# Side-chain substitutions in a minibinder against a SnoaL-like protein

A site that combines aromatic and aliphatic side chains with loops bearing proline, arginine and glutamate poses a mixed chemical problem. A binder must cover nonpolar surface while compensating the polar groups that it shields from water. Here the site belongs to a SnoaL-like domain-containing protein from Frankiaceae, and the binder is a helical miniprotein of 64 residues.

Target sequence: MDLADRLALGELPARYGDLIDDRNWRDLDQIFLADATFEIPGQVLDGLAEIRAFMVQARHPRTHIMTNIYVDETPDGVILRFRLVGMRPDGRISSGRYRDVVVRRPDGWRVARRVFTATPYEESA

Starting binder: GLSRETQASIAIGFLEIFLANSTDPEDREEYKRAIKALEDPGAREEVFEGEFGELLDYIMDQGI

The predicted pose of the binder on its target:
Amino acid sequence: MDLADRLALGELPARYGDLIDDRNWRDLDQIFLADATFEIPGQVLDGLAEIRAFMVQARHPRTHIMTNIYVDETPDGVILRFRLVGMRPDGRISSGRYRDVVVRRPDGWRVARRVFTATPYEESA
Amino acid sequence: GLSRETQASIAIGFLEIFLANSTDPEDREEYKRAIKALEDPGAREEVFEGEFGELLDYIMDQGI
């Protein structure tokens, strides 16, 4: 993949974070395919409609900071790996990581499959 | 908001991750007890309002 693709893929996590932080659920089609899957602990969200419905109802940190971004070309396709640092209104920090399978569409890159996993709650973990 | 049924499913998912990565016996016991309590559909509201409320509130505040 060329440099322009790597730059666009580096921005995709940031665009997601801003959309959620701005409660811009309408524009989540800039991030996810219509048939994308999004797996989180205890749930699988199947399709953009379910992803939107979940985001409307879920509690969110005030700010998503998406960082430590890697773009990997693998036999299974193009993979993004990155971390969430979530800033909550009470000053606590959320932490987690994403693994995205991404595909190129005529109007840009989109997430086909996302898996989120949490960082353990207690520091001894 | 999310239903209690959905919250319990997510909370169990997070707690299983926490349990798998914890070596502190007190934390591990707390996580096991919370999971067991959440698996009872009839008691779920009391679990979120009771002794595990702070832990579950922390879980539900996680960003995704």
């Amino acid at each position: 993949m060329d440099l322009a693709d790597r730059l666009a893929l580096g921005e995709l996590p940031a665009r997601y974070g801003d959309l959620i932080d701005d409660r811009n659920w309408r524009d989540l089609d800039q991030i996810f395919l219509a048939d994308a899957t999004f797996e989180i602990p205890g749930q699988v969200l199947d399709g953009l409609a379910e992803i939107r419905a979940f985001m409307v109802q879920a509690r969110h940190p005030r700010t998503h900071i998406m960082t430590n971004i890697y773009v990997d070309e693998t036999p299974d396709g193009v993979i993004l790996r990155f971390r969430l640092v979530g800033m909550r209104p009470d000053g606590r920090i959320s932490s987690g990581r994403y693994r995205d399978v991404v595909v190129r569409r005529p109007d840009g890159w989109r997430v086909a499959r996302r898996v989120f996993t949490a960082t353990p709650y207690e520091e001894s973990a | 908001g999310l239903s209690r049924e959905t919250q319990a499913s997510i909370a169990i998912g997070f707690l299983e991750i926490f349990l798998a990565n914890s070596t502190d016996p007190e934390d591990r016991e707390e996580y096991k007890r919370a999971i067991k309590a959440l698996e009872d559909p009839g008691a779920r509201e009391e679990v979120f309002e009771g002794e595990f409320g702070e832990l579950l509130d922390y879980i539900m505040d996680q960003g995704i």

However plausible they seem, the structures and binding effects described here are all computed predictions, not measurements. Each design is built on and compared with the current lead, initially the starting binder, and substitutions always concern the binder.

## Asp24→Leu/Leu55→Tyr

Neither Asp24, in a loop, nor Leu55, in helix 4, has a stable contact with the target. With leucine at 24 and tyrosine at 55, the design ranks lower and is set aside. Leu24 rests against target Glu122, which gains a hydrogen bond from binder Ser22, while Tyr55 finds no partner. Nonpolar carbon beside a carboxylate may be unfavourable, but either substitution could be responsible.

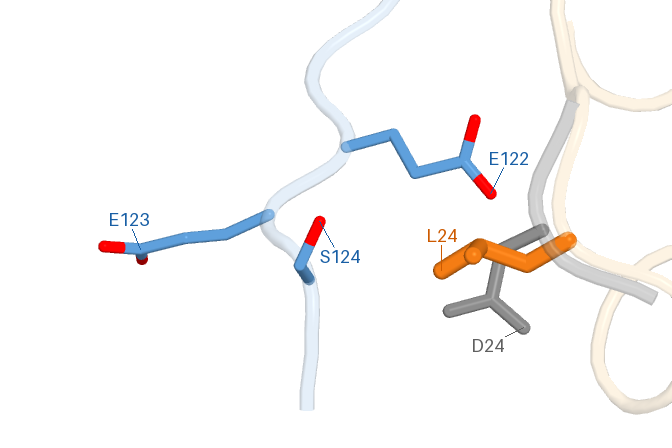
Asp24→Leu near target Glu122 and Glu123, with the old side chain gray, the new one orange and target residues blue. Throughout, dashed lines are the polar contacts of just the one model drawn; the discussion ignores those that don't recur across predictions.

## Ser9→Lys/Phe18→Met/Glu54→Arg/Asp61→Lys

In helix 1, Ser9 hydrogen-bonds to the backbone of target Gly42, and Phe18 lies against target Pro120. In helix 4, Glu54 grazes target Arg92, while Asp61 pairs with target Arg59 and touches Arg88. Replacing all four is predicted to impair binding severely, and no reliable complex emerges. Adding positive charge near the target's arginines is a plausible cause, though it is not isolated.

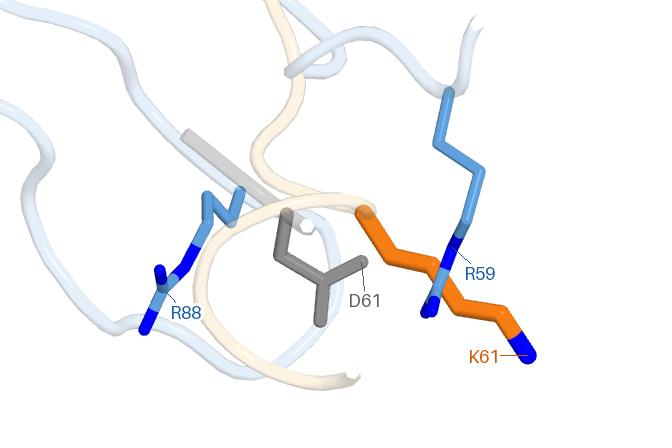
Asp61→Lys near target Arg59 and Arg88, with the variant laid onto the earlier design's pose.

## Gly13→Lys

Gly13, in helix 1, lightly brushes target Pro41 and Gly42. Lysine here is far inferior by the score. It presses against both residues, and binder Ile10 loses contact with target Ile40. Glycine, having no side chain, probably lets the helix approach this loop more closely.

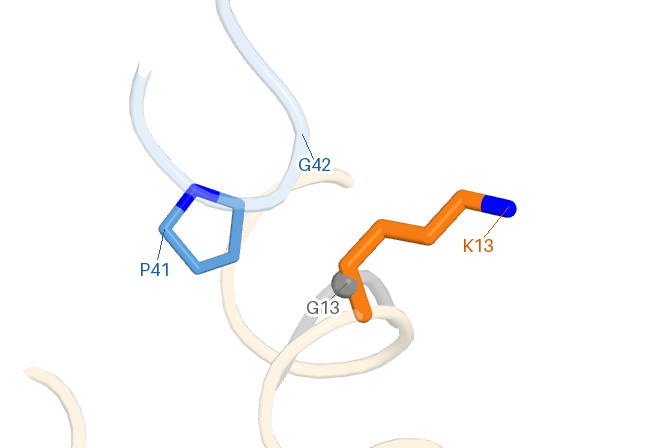
Gly13→Lys beside target Pro41 and Gly42.

## Gly13→Ser/Asp61→Glu

Serine replaces the glycine facing target Pro41 and Gly42, and glutamate lengthens the acid paired with target Arg59. The design ranks far lower. It cannot be placed on the target with confidence. Even a small side chain at 13 may crowd the loop, although Glu61 could also contribute.

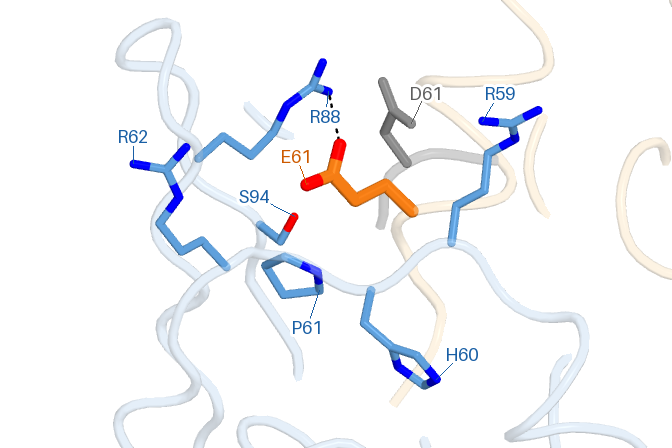
Asp61→Glu with target Arg59, Arg88 and Ser94.

## Tyr58→Asp

Tyr58, in helix 4, leans against target Arg88. Exchanging it for aspartate is predicted to improve binding, and this design becomes the current lead. Asp58 forms salt bridges with target Arg88 and Arg92, along with a backbone hydrogen bond to Arg88. A short acidic side chain appears to complement this positive patch better than an aromatic ring.

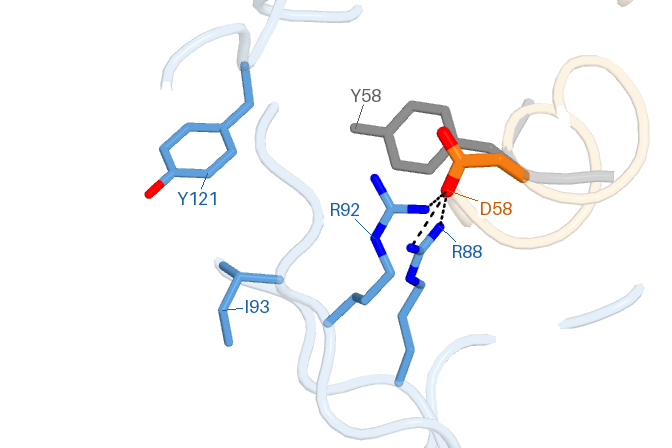
Tyr58→Asp beside target Arg88 and Arg92.

## Ile10→Val/Ile17→Arg

Both substitutions fall in helix 1, where Ile10 contacts target Ile40, Gln43 and Phe54, and Ile17 covers target Pro41 and Pro120. The ranking is essentially unchanged, so the current lead stays. Val10 retains only target Phe54, while Arg17 reaches target Thr117 but approaches the like charge of target Arg97. These contacts do not explain the absence of a penalty.

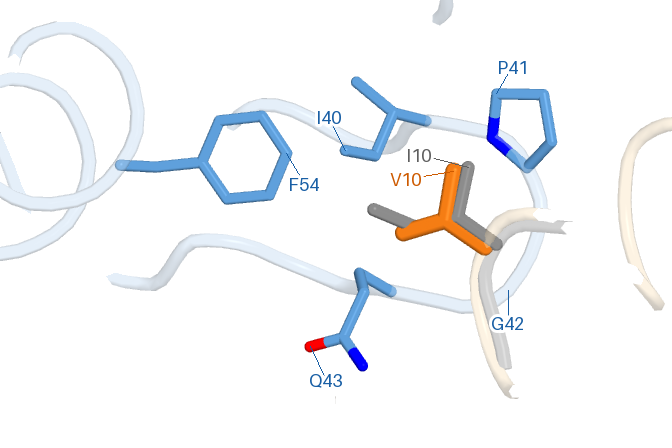
Ile10→Val with target Ile40, Gln43 and Phe54.

## Phe18→Tyr/Thr23→Ser

Phe18 rests on target Pro120, whereas loop residue Thr23 has no lasting target contact. The tyrosine and serine pair is superior by the score and is carried forward. Tyr18 keeps the proline contact, Ser23 has no steady partner in this model, and binder Ser9 loses a hydrogen bond to target Gln43. Aromatic rings generally pack well against proline, but the contacts leave the gain unexplained.

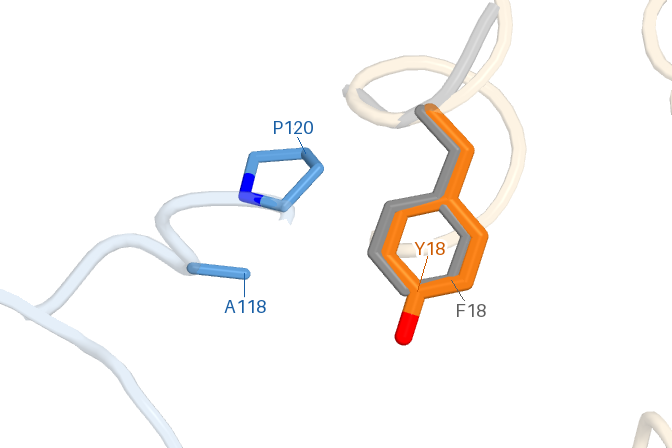
Phe18→Tyr beside target Ala118 and Pro120.

## Glu16→Lys/Glu49→Lys/Met60→Leu/Asp61→Ser

Glu16 in helix 1 and Glu49 in helix 3 make no persistent target contact. In helix 4, Met60 skims target Arg59, while Asp61 forms a salt bridge with it and touches target Arg88. The combined design ranks higher, and all four substitutions enter the current lead.

The lysines remain unengaged, and Leu60 only grazes target Arg59. Ser61 hydrogen-bonds to target Arg88 and Arg92, and binder Asp57 gains a salt bridge with that same Arg92. A small hydroxyl may fit this network better than another carboxylate, though no single substitution can be credited.

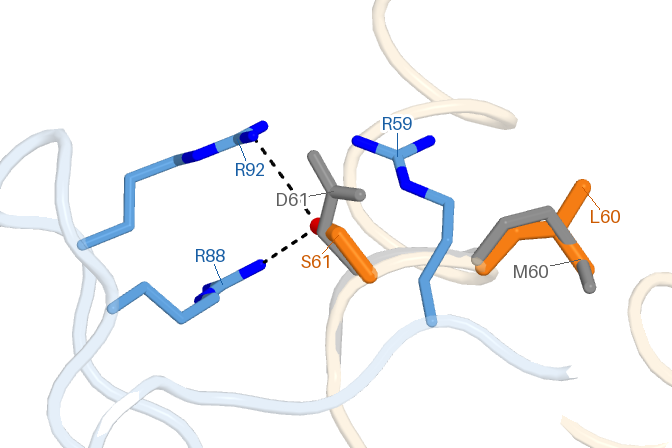
Asp61→Ser and Met60→Leu among target Arg59, Arg88 and Arg92.

## Asp58→Glu

Asp58 pairs with target Arg88 and Arg92 and has a backbone hydrogen bond to the former. Lengthening it by a methylene group is predicted to impair binding, so aspartate stays. Glu58 keeps the salt bridges but loses the backbone bond. Binder Ser61 switches from these arginines to target Arg59, and binder Asp57 loses target Arg92. Since the charge is unchanged, the likely fault is geometry.

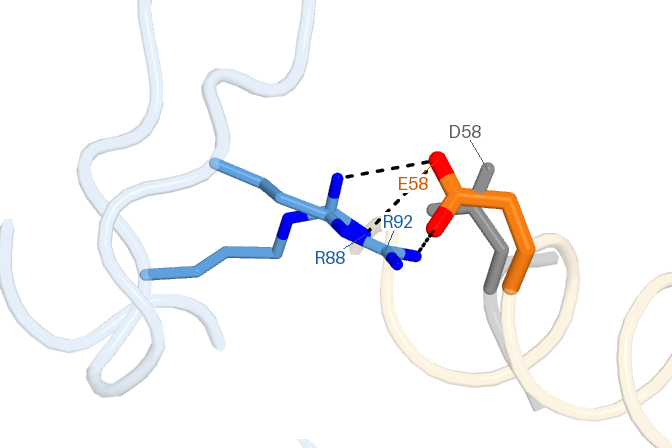
Asp58→Glu beside target Arg88 and Arg92.

## Thr6→Val/Phe14→Tyr

Along helix 1, Thr6 touches target Gln43, and Phe14 lies against target Pro41 and Ala118. With valine and tyrosine, the design is about level with the current lead and is not adopted. Both new residues keep the old partners. Binder Ser9 regains its bond to target Gln43, while binder Ile17 loses target Ala118. Similar side-chain shapes probably account for the tolerance.

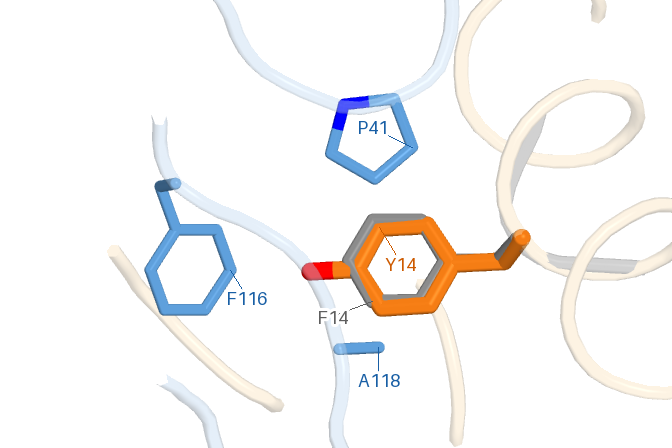
Phe14→Tyr with target Pro41, Phe116 and Ala118.

## Leu2→Thr/Thr6→His/Ile17→Ser/Gln62→Leu

Leu2, in the N-terminal loop, contacts target Phe54, Gln57 and Ala58, and Thr6 meets target Gln43. Ile17 spans target Pro41, Ala118 and Pro120, while Gln62 in helix 4 has a backbone hydrogen bond to target Ser94. The substituted design is far inferior by the score.

Thr2 disengages, His6 merely brushes target Gln57, Ser17 keeps only target Pro41, and Leu62 touches target Ser94 without the bond. Binder Ser9 also loses target Gly42, and binder Ile10 loses target Ile40 and Gln43. Loosening along helix 1 seems to outweigh new polar contacts near the binder's C-terminus.

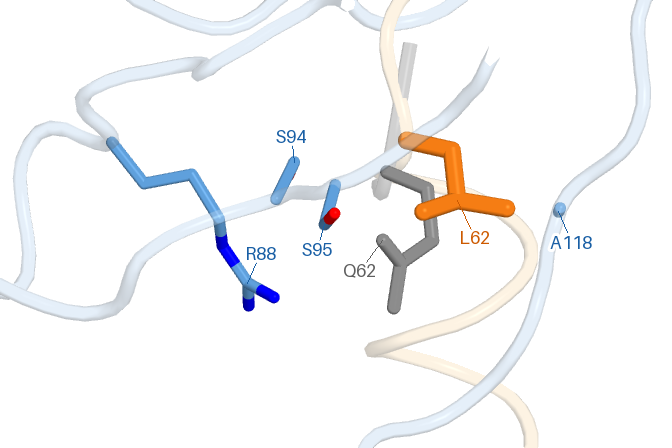
Gln62→Leu near target Arg88, Ser94 and Ser95.

## Phe14→Tyr/Asn21→His

Phe14 contacts target Pro41 and Ala118, and Asn21, further along helix 1, touches target Pro120. Predicted binding hardly changes with tyrosine and histidine, and neither is retained. Each preserves its predecessor's contacts, although binder Ile17 loses target Ala118. The new polar groups apparently add little.

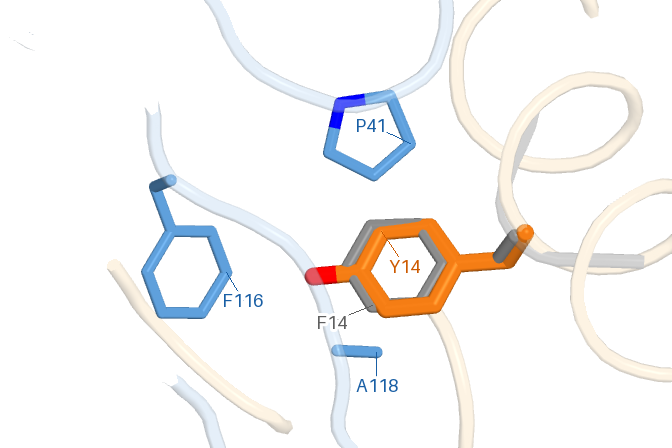
Phe14→Tyr beside target Pro41 and Ala118.

## Asn21→His/Ile64→Val

Asn21 borders target Pro120. The C-terminal Ile64 nestles among target Phe38, Ile40, Phe54, Met55 and Phe116, with backbone hydrogen bonds to target Tyr16, His64 and Tyr98. The double substitution ranks about the same, leaving the current lead in place. His21 keeps the proline contact, while Val64 gives up target Phe54, Met55 and His64. The remaining contacts seem sufficient to seat the terminus.

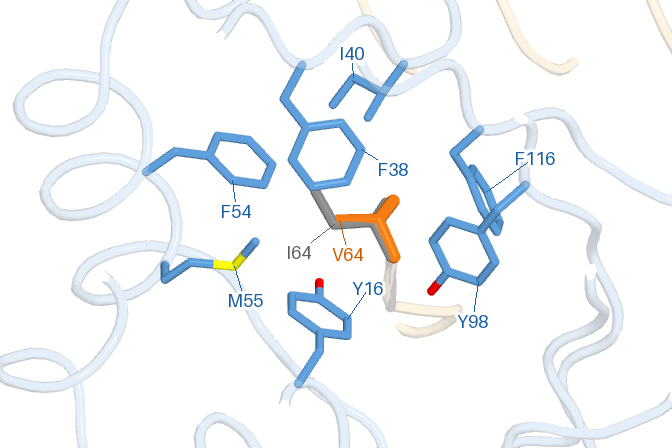
Ile64→Val among target Phe38, Ile40, Phe54, Met55 and Phe116.

## Phe14→Tyr/Ile64→Val

This design alters both the ring against target Pro41 and Ala118 and the isoleucine in the target's hydrophobic pocket. It is comparable by the score and is not carried forward. Tyr14 keeps its partners, and Val64 loses target Phe54 and His64 but here retains Met55. That methionine contact, present or absent, appears to matter little.

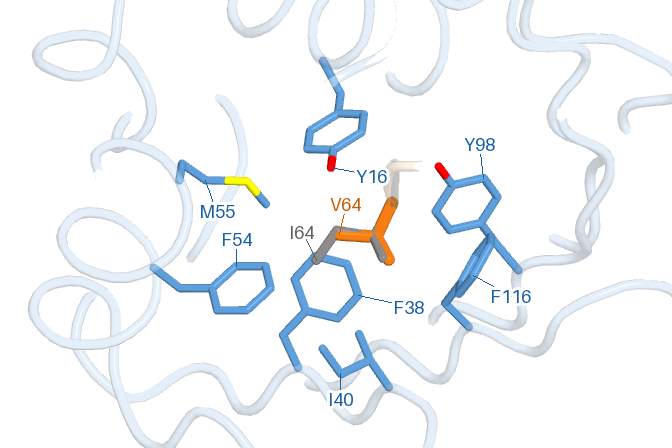
Ile64→Val with target Phe38, Met55 and Phe116.

## Leu2→Tyr

Leu2 sits against target Phe54, Gln57 and Ala58. Tyrosine in its place ranks lower. The ring touches the same residues, but binder Thr6 loses target Gln43, suggesting that the added bulk disturbs the start of helix 1.

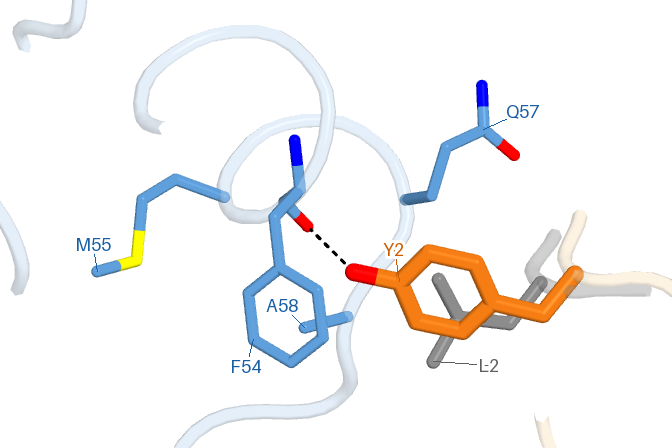
Leu2→Tyr beside target Phe54, Gln57 and Ala58.

## Ile64→Val

Ile64, which occupies the pocket around target Phe38 and Phe116, is now shortened alone. The effect on predicted binding is negligible, and isoleucine stays. Valine loses target Phe54, Met55 and His64, but keeps its packing with target Phe38, Ile40 and Phe116 and its backbone bonds to target Tyr16 and Tyr98. These shared contacts are probably the more important ones.

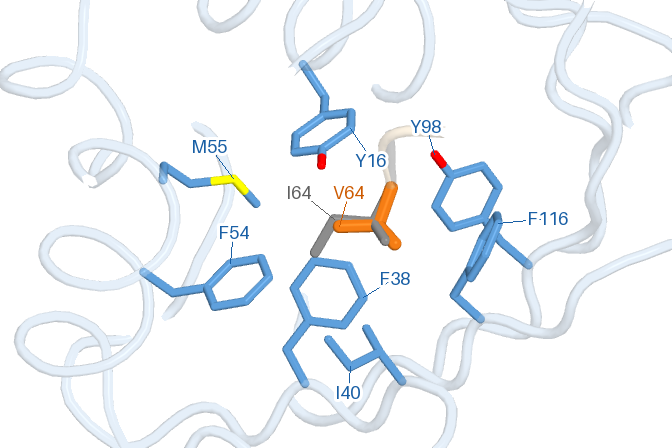
Ile64→Val with target Tyr16, Phe38, Ile40, Tyr98 and Phe116.

## Gly13→Thr/Tyr18→Thr

Threonine replaces both Gly13, close to target Pro41 and Gly42, and Tyr18, against target Pro120. The pair is predicted to impair binding greatly, and the model gives no dependable arrangement of the complex. Crowding at 13 would agree with the lysine and serine designs, though removing the ring at 18 may add to the cost.

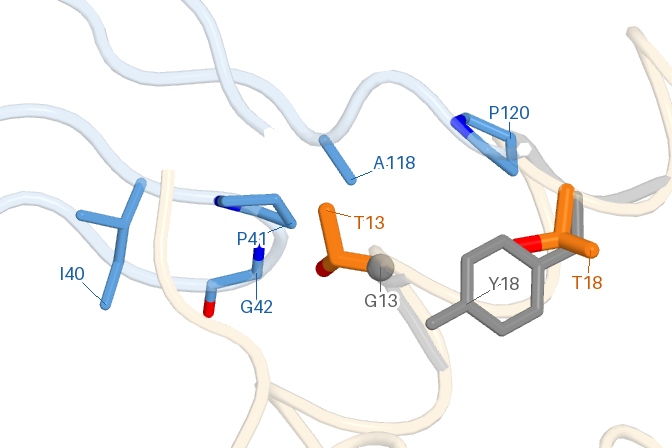
Gly13→Thr and Tyr18→Thr near target Pro41, Gly42 and Pro120, with the variant laid onto the earlier design's pose.

## Phe14→Tyr

The only change is a hydroxyl on Phe14, which contacts target Pro41 and Ala118. The design ranks alongside the current lead without replacing it. Tyr14 holds the same contacts, and binder Ile17 again loses target Ala118. The ring common to both residues presumably supplies the useful packing.

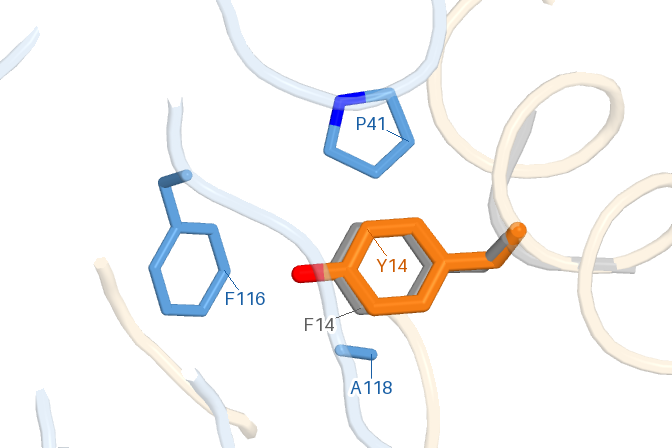
Phe14→Tyr near target Pro41, Phe116 and Ala118.

## Leu2→Glu/Ser23→Tyr/Leu60→Gln/Gly63→Ser

In the current lead, Leu2 contacts target Phe54, Gln57 and Ala58, and Ser23 hydrogen-bonds to target Glu122. Leu60 skims target Arg59, and loop residue Gly63 lightly meets target Arg59, Pro61, Leu84 and Phe116. Substituting all four gives a design that ranks far lower.

Gln60 and Ser63 gain hydrogen bonds to target Arg59 and Ser94, respectively. However, Glu2 loses target Ala58, and Tyr23 touches target Glu122 without bonding. Binder Thr6, Ile10 and Asp57 lose target Gln43, Phe54 and Arg92, respectively. A charge beside nonpolar surface at 2, or crowding at 63, could be responsible.

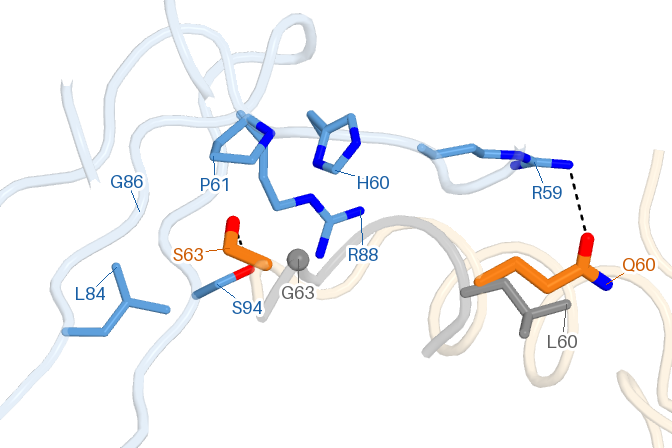
Gly63→Ser and Leu60→Gln near target Arg59, Pro61 and Ser94.

## The final design and the preferences of the site

The best design carries Glu16→Lys/Phe18→Tyr/Thr23→Ser/Glu49→Lys/Tyr58→Asp/Met60→Leu/Asp61→Ser. It ranks far higher than the starting binder, and its interface is predicted with confidence.

Final sequence: GLSRETQASIAIGFLKIYLANSSDPEDREEYKRAIKALEDPGAREEVFKGEFGELLDDILSQGI

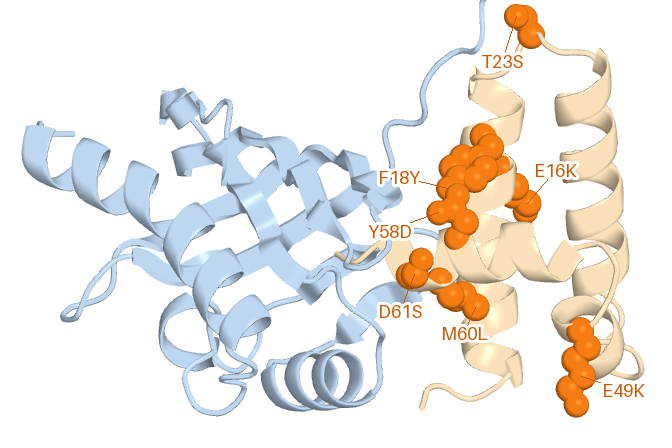
The final complex, with the target pale blue, the binder pale orange and side chains that differ from the start as orange spheres.

On helix 4, the predictions favour short acidic and hydroxyl side chains facing target Arg59, Arg88 and Arg92, supplied by binder Asp57, Asp58 and Ser61. Asp58 has the clearest support, outranking both tyrosine and glutamate in single substitutions. At binder position 64, they favour a branched aliphatic residue in the hydrophobic pocket, with isoleucine and valine about equal.

Toward the binder's N-terminus, the favoured pattern is leucine at 2, a hydrogen bond from Ser9 and glycine at 13, where helix 1 passes target Pro41 and Gly42. Aromatic rings at binder positions 14 and 18 cover target prolines, with either phenylalanine or tyrosine serving at 14. Binder Ile10 and Ile17 add packing but tolerate some change.

The predictions argue against a side chain at 13, extra bulk at 2 and a longer acid at 58. Less directly, they disfavour polar residues at 2 and positive charge facing the target's arginines. New polar contacts do not rescue the designs in which helix 1 loses several of its modelled interactions.